# Substitutions in a minibinder against a bacterial DUF3108 domain-containing protein

A phenylalanine, flanked by proline and methionine side chains, marks the binding site on this bacterial DUF3108 domain-containing protein. The 86-residue starting minibinder lays its fourth helix over this patch and pairs a short strand with a nearby target strand. All structures and effects described here are computed, and none has been confirmed by experiment.

Target sequence: MPYRSIRGRIRYSSHEPERFGEERGREYFSITQQADGTDVLQAHCEIDDAPSVTRDIVQALRHSDSAPLDCSVRLTVGDKFEGTGWFRFTDKLAECETFNQRDGRITQRMELEAPVQWMQCHPIAGDGLLMRLYDLSQGPGKQHFPNMMLSSPDHRGATGPMLFKMGFSLVYVGETEITVEAGTFHARHFQVTDTAADLPEEHPPYNVWVTADDDYILLRAEVGGYMQTHYELAELDYFAAQDGKTEASKPAVETPA

Starting binder: MDFEDFLDIIREAAKDKDFTEEELKEIAKIYYDMYKNGKFSKAGLEKLKKLGLDMSEDELIQLFYVLLQRRLYPNMEFYSESPRYR

Predicted complex (target, then binder):
């Protein structure tokens, strides 16, 4: 069975009053959906605000529930190498090996009583896949996830990397139609809440819209408070590799509407 | 978190260090004000520098998160030769 690839670009824009609508960054991502039920997210993120950030990540996730398998992160801050690291997750262990300029090598390990539900490496495209954690069969509501981990507590993902743990909740608001630069889509709307138990202050309100399908492609995200940033899908392309076994089969005829 | 929570975290992290109680309170107040205001003040950063915490804002924030994580999740093993995490 061949892989399927989803590729896109997300535009980061300021919602600060004096800078409203100014592009402040961008992200290029691909998600490769493998036949073995693994999704691999690759993302290159650029944040222009000083000190500038470029972040490169590769994350392997279980397709069914976005549970992390492994990932890597490389950070450049202010045009200088900041740090890099590798993370691995099993049912019984979360671990990382990282290196950063200030502290050198850091090793972390945690024996798990329950599997890690999400690994936040800070690409905005990843926040779409995060919403797969919500059990849609329950309808709109709120669900709690105590076992998230993250590579950096910084909202730009601009420190470390190293391993941190927190809990959070997802609110499923409902479905709507939205228009973004990449097109018009049927969307599911989610909010991230209840972060104050593990942070000194509650995370500013964070709203995320994803495609209303199994791909959970990030369409729009908005964060308020001191962040005041808008994220919007600008480009989206699909690619499906053709399996040698399936090349003998005639493709289904698709007639556009 | 209230001010006493910040102070407890700083106190525990620095119990083997050469900080006076007044210096610990000053450090805790600078972090408390930073989280209430969303950023460090210039005066706060200068005071931290004079107390030996001469690092970037992002590094100061990450240090505090490491200290908070040790309090909340003591079963996460952390191995580093860096002086600031020992």
């Amino acid at each position: 069975m061949p892989y399927r690839s989803i590729r896109g670009r997300i535009r980061y824009s300021s919602h600060e009053p004096e800078r409203f609508g100014e592009e402040r960054g961008r992200e290029y991502f691909s998600i490769t959906q493998q036949a073995d039920g693994t999704d691999v997210l690759q993302a290159h993120c650029e944040i222009d605000d000083a000190p500038s950030v470029t972040r490169d990540i590769v994350q392997a996730l279980r397709h069914s529930d976005s549970a992390p398998l492994d990932c890597s992160v490389r950070l450049t801050v202010g045009d200088k190498f900041e740090g890099t690291g590798w993370f691995r997750f099993t049912d019984k262990l979360a671990e990382c090996e990282t290196f950063n300029q200030r502290d050198g090598r850091i090793t972390q390990r945690m024996e798990l009583e329950a599997p890690v539900q999400w690994m936040q490496c800070h690409p905005i495209a990843g926040d779409g896949l995060l919403m797969r954690l919500y059990d849609l069969s329950q309808g709109p509501g709120k669900q709690h996830f105590p076992n998230m981990m993250l590579s950096s507590p910084d909202h730009r993902g601009a420190t470390g990397p190293m391993l941190f743990k927190m809990g959070f909740s997802l609110v499923y608001v409902g479905e709507t139609e939205i228009t973004v630069e990449a097109g018009t889509f049927h969307a599911r709307h989610f909010q991230v809440t209840d972060t104050a138990a593990d942070l000194p202050e509650e995370h500013p309100p964070y709203n995320v819209w994803v495609t209303a399908d199994d791909d959970y492609i990030l369409l729009r995200a908005e964060v308020g408070g001191y962040m005041q940033t808008h994220y919007e899908l600008a480009e989206l392309d699909y690619f499906a590799a053709q399996d040698g076994k399936t090349e003998a089969s005639k493709p289904a005829v698709e007639t556009p509407a | 978190m209230d001010f006493e929570d910040f102070l407890d975290i700083i106190r525990e992290a620095a119990k083997d260090k050469d900080f006076t109680e007044e210096e610990l309170k000053e450090i805790a107040k600078i972090y408390y004000d930073m989280y209430k205001n969303g950023k460090f003040s210039k005066a706060g950063l200068e005071k931290l520098k004079k107390l030996g915490l001469d690092m970037s804002e992002d590094e100061l924030i990450q240090l505090f998160y490491v200290l908070l994580q040790r309090r909340l999740y003591p079963n996460m093993e952390f191995y580093s030769e860096s002086p600031r995490y020992r």

Substitutions always refer to the binder. Each variant is compared with the parent sequence, the best design so far, and its substitutions are carried forward only if it improves on that parent.

## 1. D58E, Y65F and R84L

Together, D58E, Y65F and R84L are expected to enhance affinity. On helix 4, the longer Glu58 reaches a salt bridge with target Arg156, though it remains near the like-charged Asp154. Phe65 keeps the tyrosine's packing against target Pro153, Phe164 and Leu199 but leaves Pro200. Leu84 gives up a salt bridge to target Asp103 while removing a positive charge from beside Arg102. Any of these could contribute, and all three enter the parent sequence.

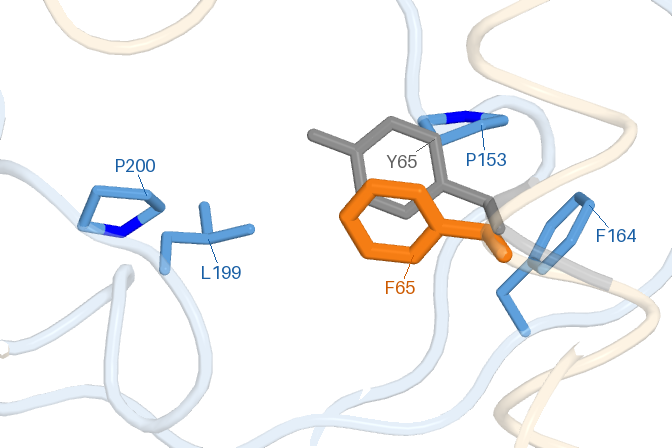
Y65F beside target Pro153, Phe164, Leu199 and Pro200, with the old side chain in gray, the new one in orange and target residues in blue. Only one of the repeated predictions is pictured each time, with dashes for its possible hydrogen bonds; only those that persist from model to model count as bonds in the text.

## 2. Y32F

Y32F leaves predicted affinity essentially unchanged. Either ring on helix 2 rests against target Pro200, so the hydroxyl appears dispensable. The parent sequence retains Tyr32.

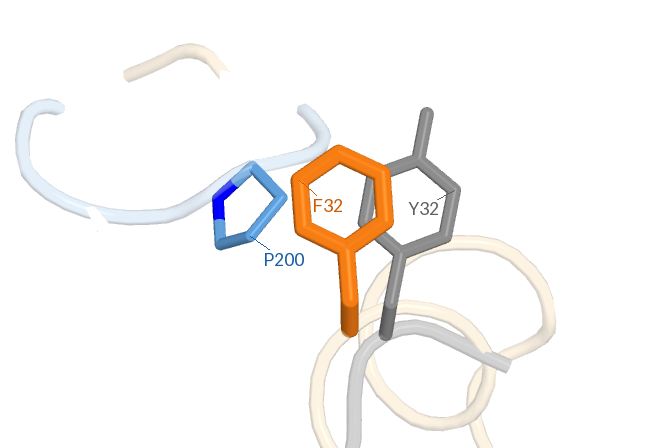
Y32F next to target Pro200.

## 3. Q62V and Q69F

The variant with Q62V and Q69F is expected to be a much weaker binder. Binder Gln62 hydrogen-bonds to target Thr159 and the Gly160 backbone. The short, nonpolar valine loses these bonds, along with packing on Met162 and Phe164. Phe69 adds contact with target Met110 but cannot reproduce the glutamine's bond to the Lys165 backbone. Unpaired polar groups on the target may explain the loss.

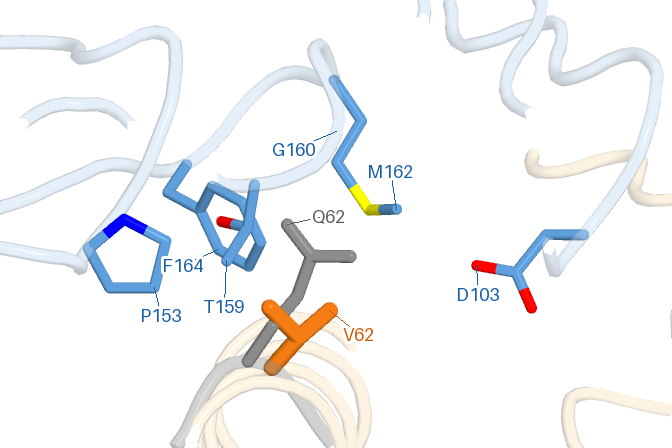
Q62V among target Pro153, Thr159, Gly160, Met162 and Phe164.

## 4. E77Q and F78I

E77Q with F78I outperforms the parent sequence in silico. Both sit on the binder's strand. Gln77 keeps the backbone hydrogen bond to target Arg109 without the glutamate's side-chain packing, and Ile78 touches target Gln108 but no longer Ile106. Isoleucine's β-branched shape generally suits strands, although the contacts themselves do not explain the gain. Both substitutions are carried forward.

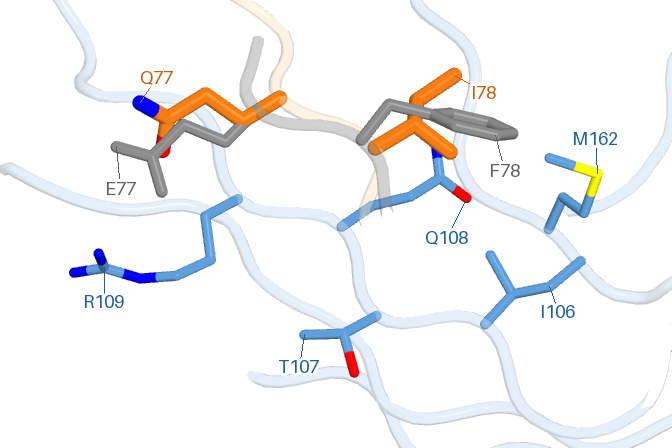
F78I and E77Q along target Ile106, Thr107, Gln108 and Arg109.

## 5. E58L and S82D

Combining E58L and S82D gives a predicted loss. Leu58 removes a like-charge pairing with target Asp154 and adds packing on Ala158. In the binder's C-terminal loop, however, Asp82 replaces serine's hydrogen bond to target Asp103 with a negative charge facing that carboxylate, a plausible source of the penalty.

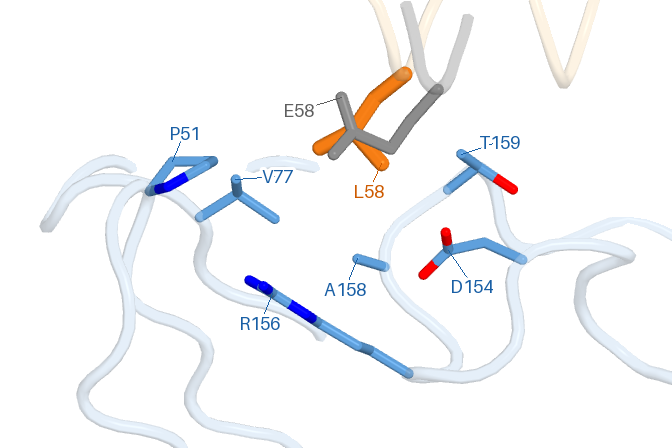
E58L near target Asp154, Arg156, Ala158 and Thr159.

## 6. E59K and N75R

E59K and N75R are jointly expected to reduce affinity. Reversing the charge at binder position 59 trades a salt bridge with target Arg102 for one with Asp103, and packing on Arg102 disappears. Arg75 keeps the asparagine's contacts with target Met110 and the Glu111 backbone. The charge reversal is the more visible change, but its effect is not isolated.

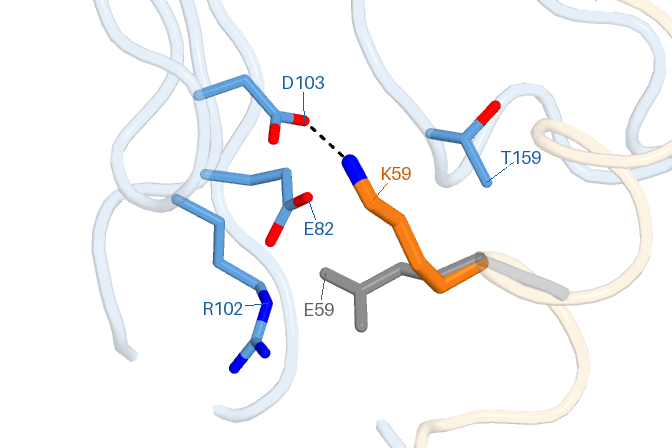
E59K near target Glu82, Arg102 and Asp103.

## 7. F64V and Y79I

With F64V and Y79I, the design underperforms in silico. Binder Phe64 only grazes target Leu199, and valine has no consistent contact. Ile79 preserves the backbone pairing with target Thr107 but loses the ring's packing against it. The smaller side chains may cover the target less well or give the binder's own fold less support.

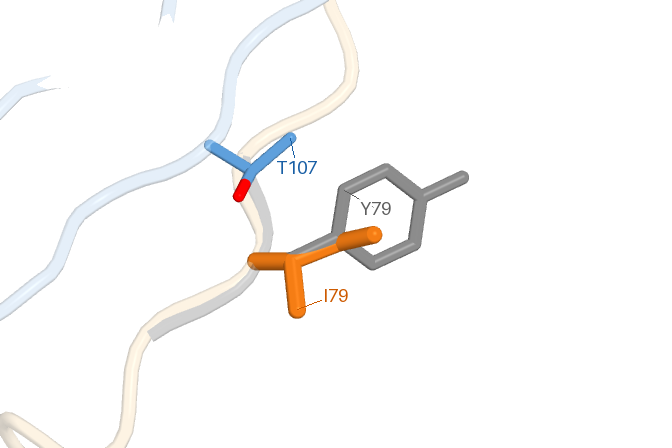
Y79I beside target Thr107.

## 8. Q69N

Q69N is about neutral in silico. The shorter amide on helix 4 still hydrogen-bonds to the backbone of target Lys165 and touches Phe164, suggesting that the lost packing on Lys165 matters little. Gln69 stays in the parent sequence.

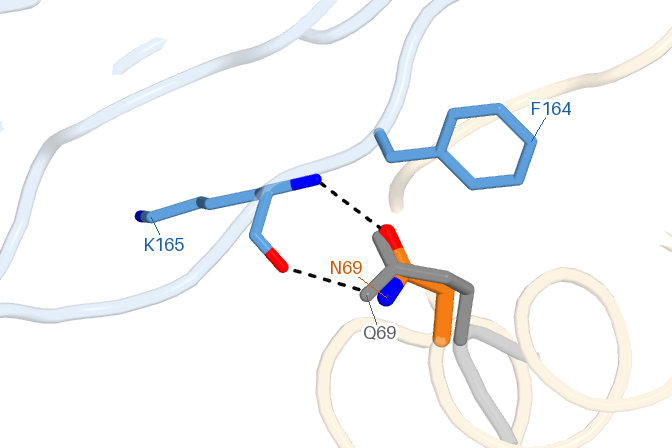
Q69N against target Phe164 and Lys165.

## 9. K36W, Q62L and Q69Y

A large predicted loss follows from K36W, Q62L and Q69Y. Trp36 only brushes target Pro200, where the lysine packed. Leu62 still meets target Met162 and Phe164 but loses Pro153 and the hydrogen bonds to Thr159 and Gly160. Tyr69 keeps the glutamine's contacts, including the bond to target Lys165. Position 62 is therefore a likely contributor, though the added bulk elsewhere may also count.

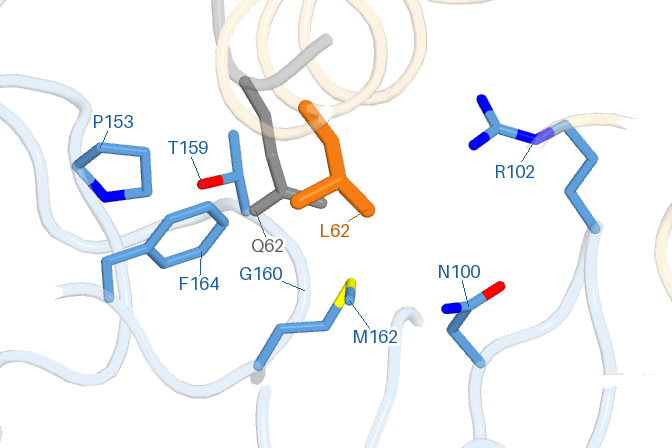
Q62L among target Pro153, Thr159, Gly160, Met162 and Phe164.

## 10. M1L, Q77L and Y85H

This combination of M1L, Q77L and Y85H is expected to reduce affinity sharply. At the binder's N-terminus, Leu1 loses methionine's packing and backbone bond with target Asp198, while binder Phe6 and Tyr32 disengage from target Pro200. Leu77 maintains the strand pairing. His85 packs much as tyrosine does but shifts its hydrogen bond from target Arg102 to Asp103. The contacts do not single out a cause for so large a drop.

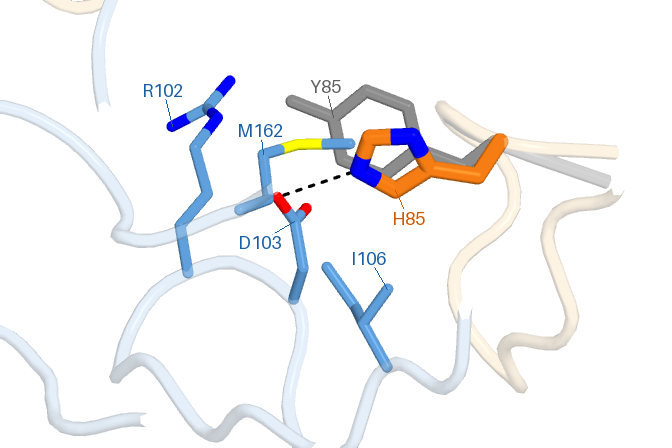
Y85H near target Arg102, Asp103, Ile106 and Met162.

## 11. I78N and Y79N

I78N plus Y79N is expected to yield a weaker binder. Asn78 exchanges packing on target Gln108 for a hydrogen bond, and Asn79 retains only the backbone bond to target Thr107. Asparagine is a poor strand former and offers little nonpolar surface, either of which could outweigh the new bond.

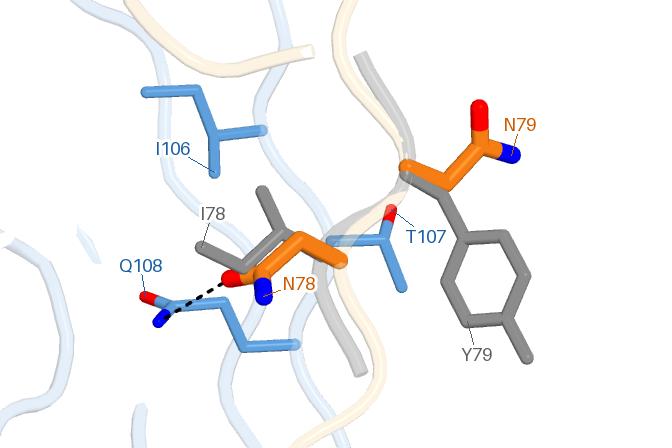
Y79N and I78N along target Ile106, Thr107 and Gln108.

## 12. Q62E and L68F

The Q62E and L68F variant underperforms the parent sequence in silico. Glu62 keeps the hydrogen bonds to target Thr159 and Gly160 and gains a salt bridge with Arg102, but it sits near Asp103 and leaves Met162. Farther along helix 4, Phe68 contacts target Asp198 where leucine touched Leu199. Preserving the bonds is not enough here, perhaps because a charge is costly beside the hydrophobic patch.

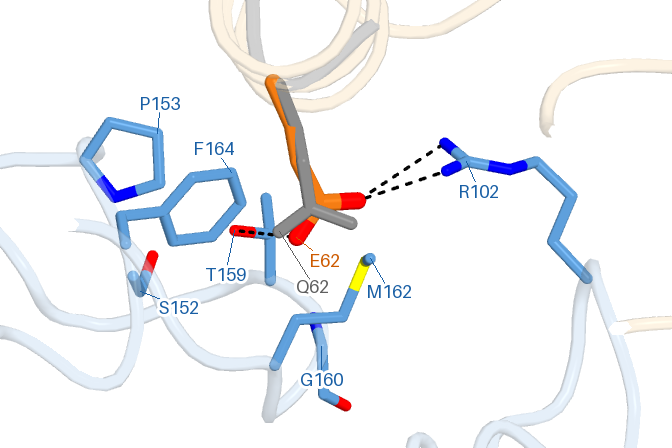
Q62E with target Arg102, Pro153, Thr159, Gly160, Met162 and Phe164.

## 13. Q62I and Q77D

Pairing Q62I with Q77D brings a predicted loss. Ile62 packs against the same target residues as glutamine but cannot hydrogen-bond to Thr159 or Gly160. Asp77 keeps the backbone bond to target Arg109, although aspartate generally disfavors strands. Either substitution could be responsible.

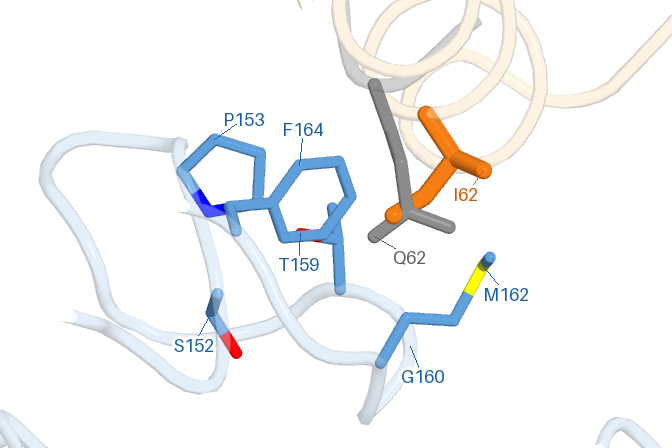
Q62I among target Pro153, Thr159, Gly160, Met162 and Phe164.

## 14. Y35W, L68R and M76E

Y35W, L68R and M76E are expected to reduce affinity as a set. Trp35 on helix 2 shifts from target Pro200 and Glu201 toward Asp198. Arg68 trades packing on target Leu199 for a salt bridge with Asp198, and Glu76 gains a hydrogen bond to target Gln108 while losing Leu163. The new polar contacts seem not to repay the lost nonpolar packing.

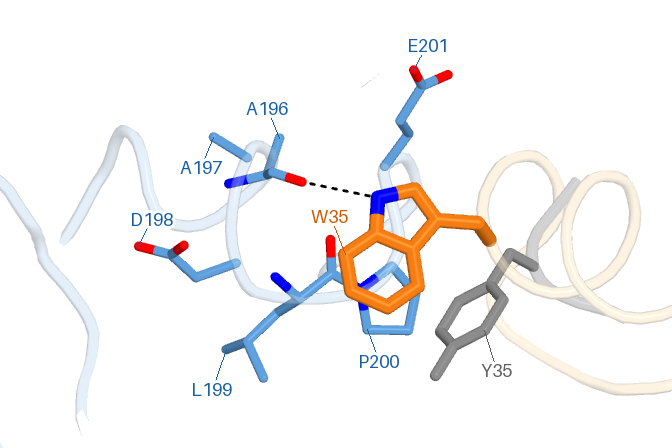
Y35W beside the target loop from Ala196 to Glu201.

## 15. E59D and S80L

E59D with S80L falls far below the parent sequence in silico. Asp59 retains the salt bridge to target Arg102, and Leu80 packs on target Ile106, which serine only skims. Neighboring binder Glu81 gains backbone bonding to target Arg105, while binder Phe6 loses target Leu199 and Pro200. The binder may have shifted, but the substituted residues' own contacts leave the loss unexplained.

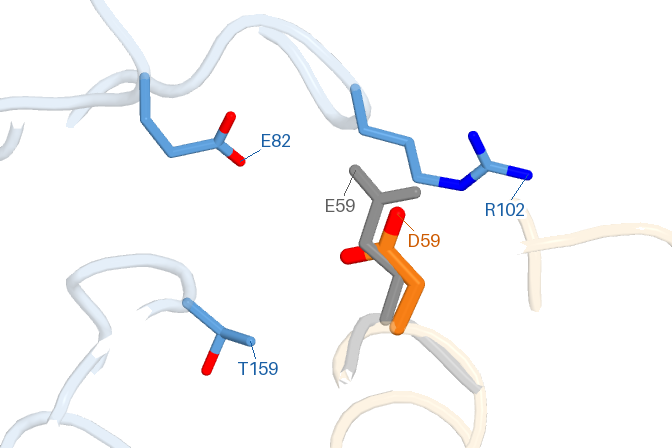
E59D near target Glu82, Arg102 and Thr159.

## 16. Q62H

Q62H alone is expected to make a weaker binder. Histidine preserves the packing and the hydrogen bond to target Thr159 and adds one to Arg102, but it loses the bond to the Gly160 backbone. This isolated substitution suggests that glutamine's flexible, neutral amide fits the target loop better than a rigid ring.

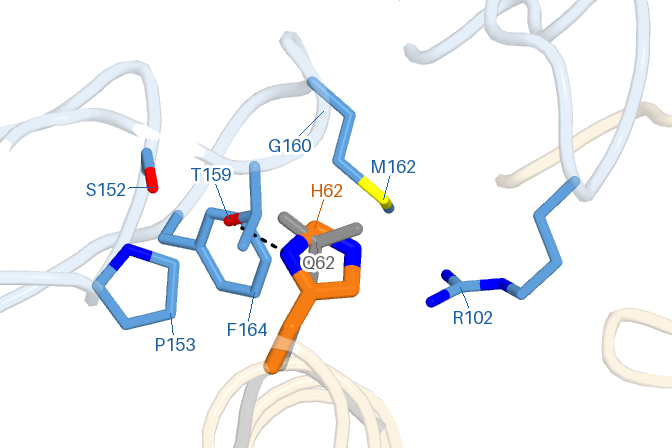
Q62H with target Arg102, Pro153, Thr159, Gly160, Met162 and Phe164.

## 17. L72K

L72K produces a predicted gain. Leu72, at the end of helix 4, has no consistent target contact in the parent sequence. Lysine reaches target Asp198 to pack and form a salt bridge, and it also hydrogen-bonds to the Ala197 backbone. The gain probably comes from giving this acidic loop a complementary charge without sacrificing steady packing at position 72. The substitution is kept.

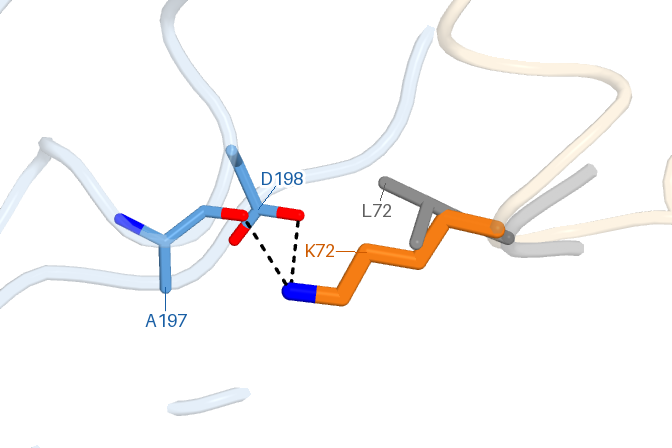
L72K beside target Ala197 and Asp198.

## The resulting design

Variant 17 is the best overall, carrying D58E, Y65F, L72K, E77Q, F78I and R84L. It is expected to be a much stronger binder than the starting design, and its interface is predicted with confidence.

Final binder: MDFEDFLDIIREAAKDKDFTEEELKEIAKIYYDMYKNGKFSKAGLEKLKKLGLDMSEEELIQLFFVLLQRRKYPNMQIYSESPLYR

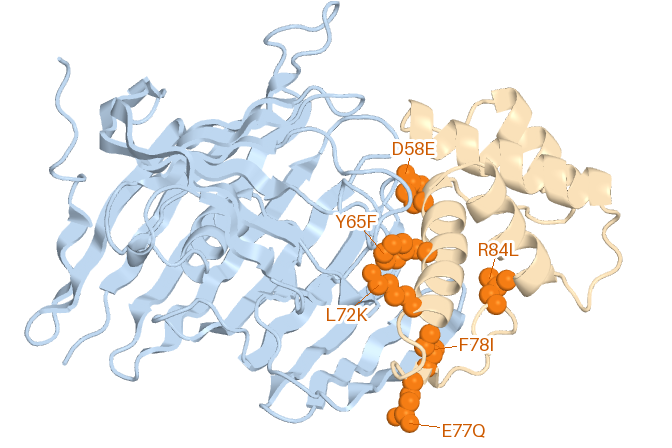
The final complex, with the target in pale blue, the binder in pale orange and side chains that differ from the start as orange spheres.

## What the predictions favor

At the center, the predictions favor nonpolar binder residues, Phe65 and Val66, over the target patch formed by Pro153, Met162 and Phe164. Beside them, binder Gln62 combines packing with hydrogen bonds to target Thr159 and Gly160. Every variant replacing it underperforms in silico, though only histidine is tested alone. Binder position 69 accepts either glutamine or asparagine against the target Lys165 backbone.

Around the rim, the favored design matches charges: binder Lys72 with target Asp198, binder Glu59 with target Arg102, and binder Glu58 with target Arg156. Only the lysine's benefit is isolated. Binder residues 77 to 79 pair with the target strand, with glutamine, isoleucine and tyrosine as the preferred set, and binder Met76 and Tyr35 cover target Leu163 and Pro200, respectively.

The multi-substitution variants suggest avoiding an acid at binder position 82 facing target Asp103, a positive charge at position 59, asparagines in the strand, and polar contacts gained at the expense of existing nonpolar packing.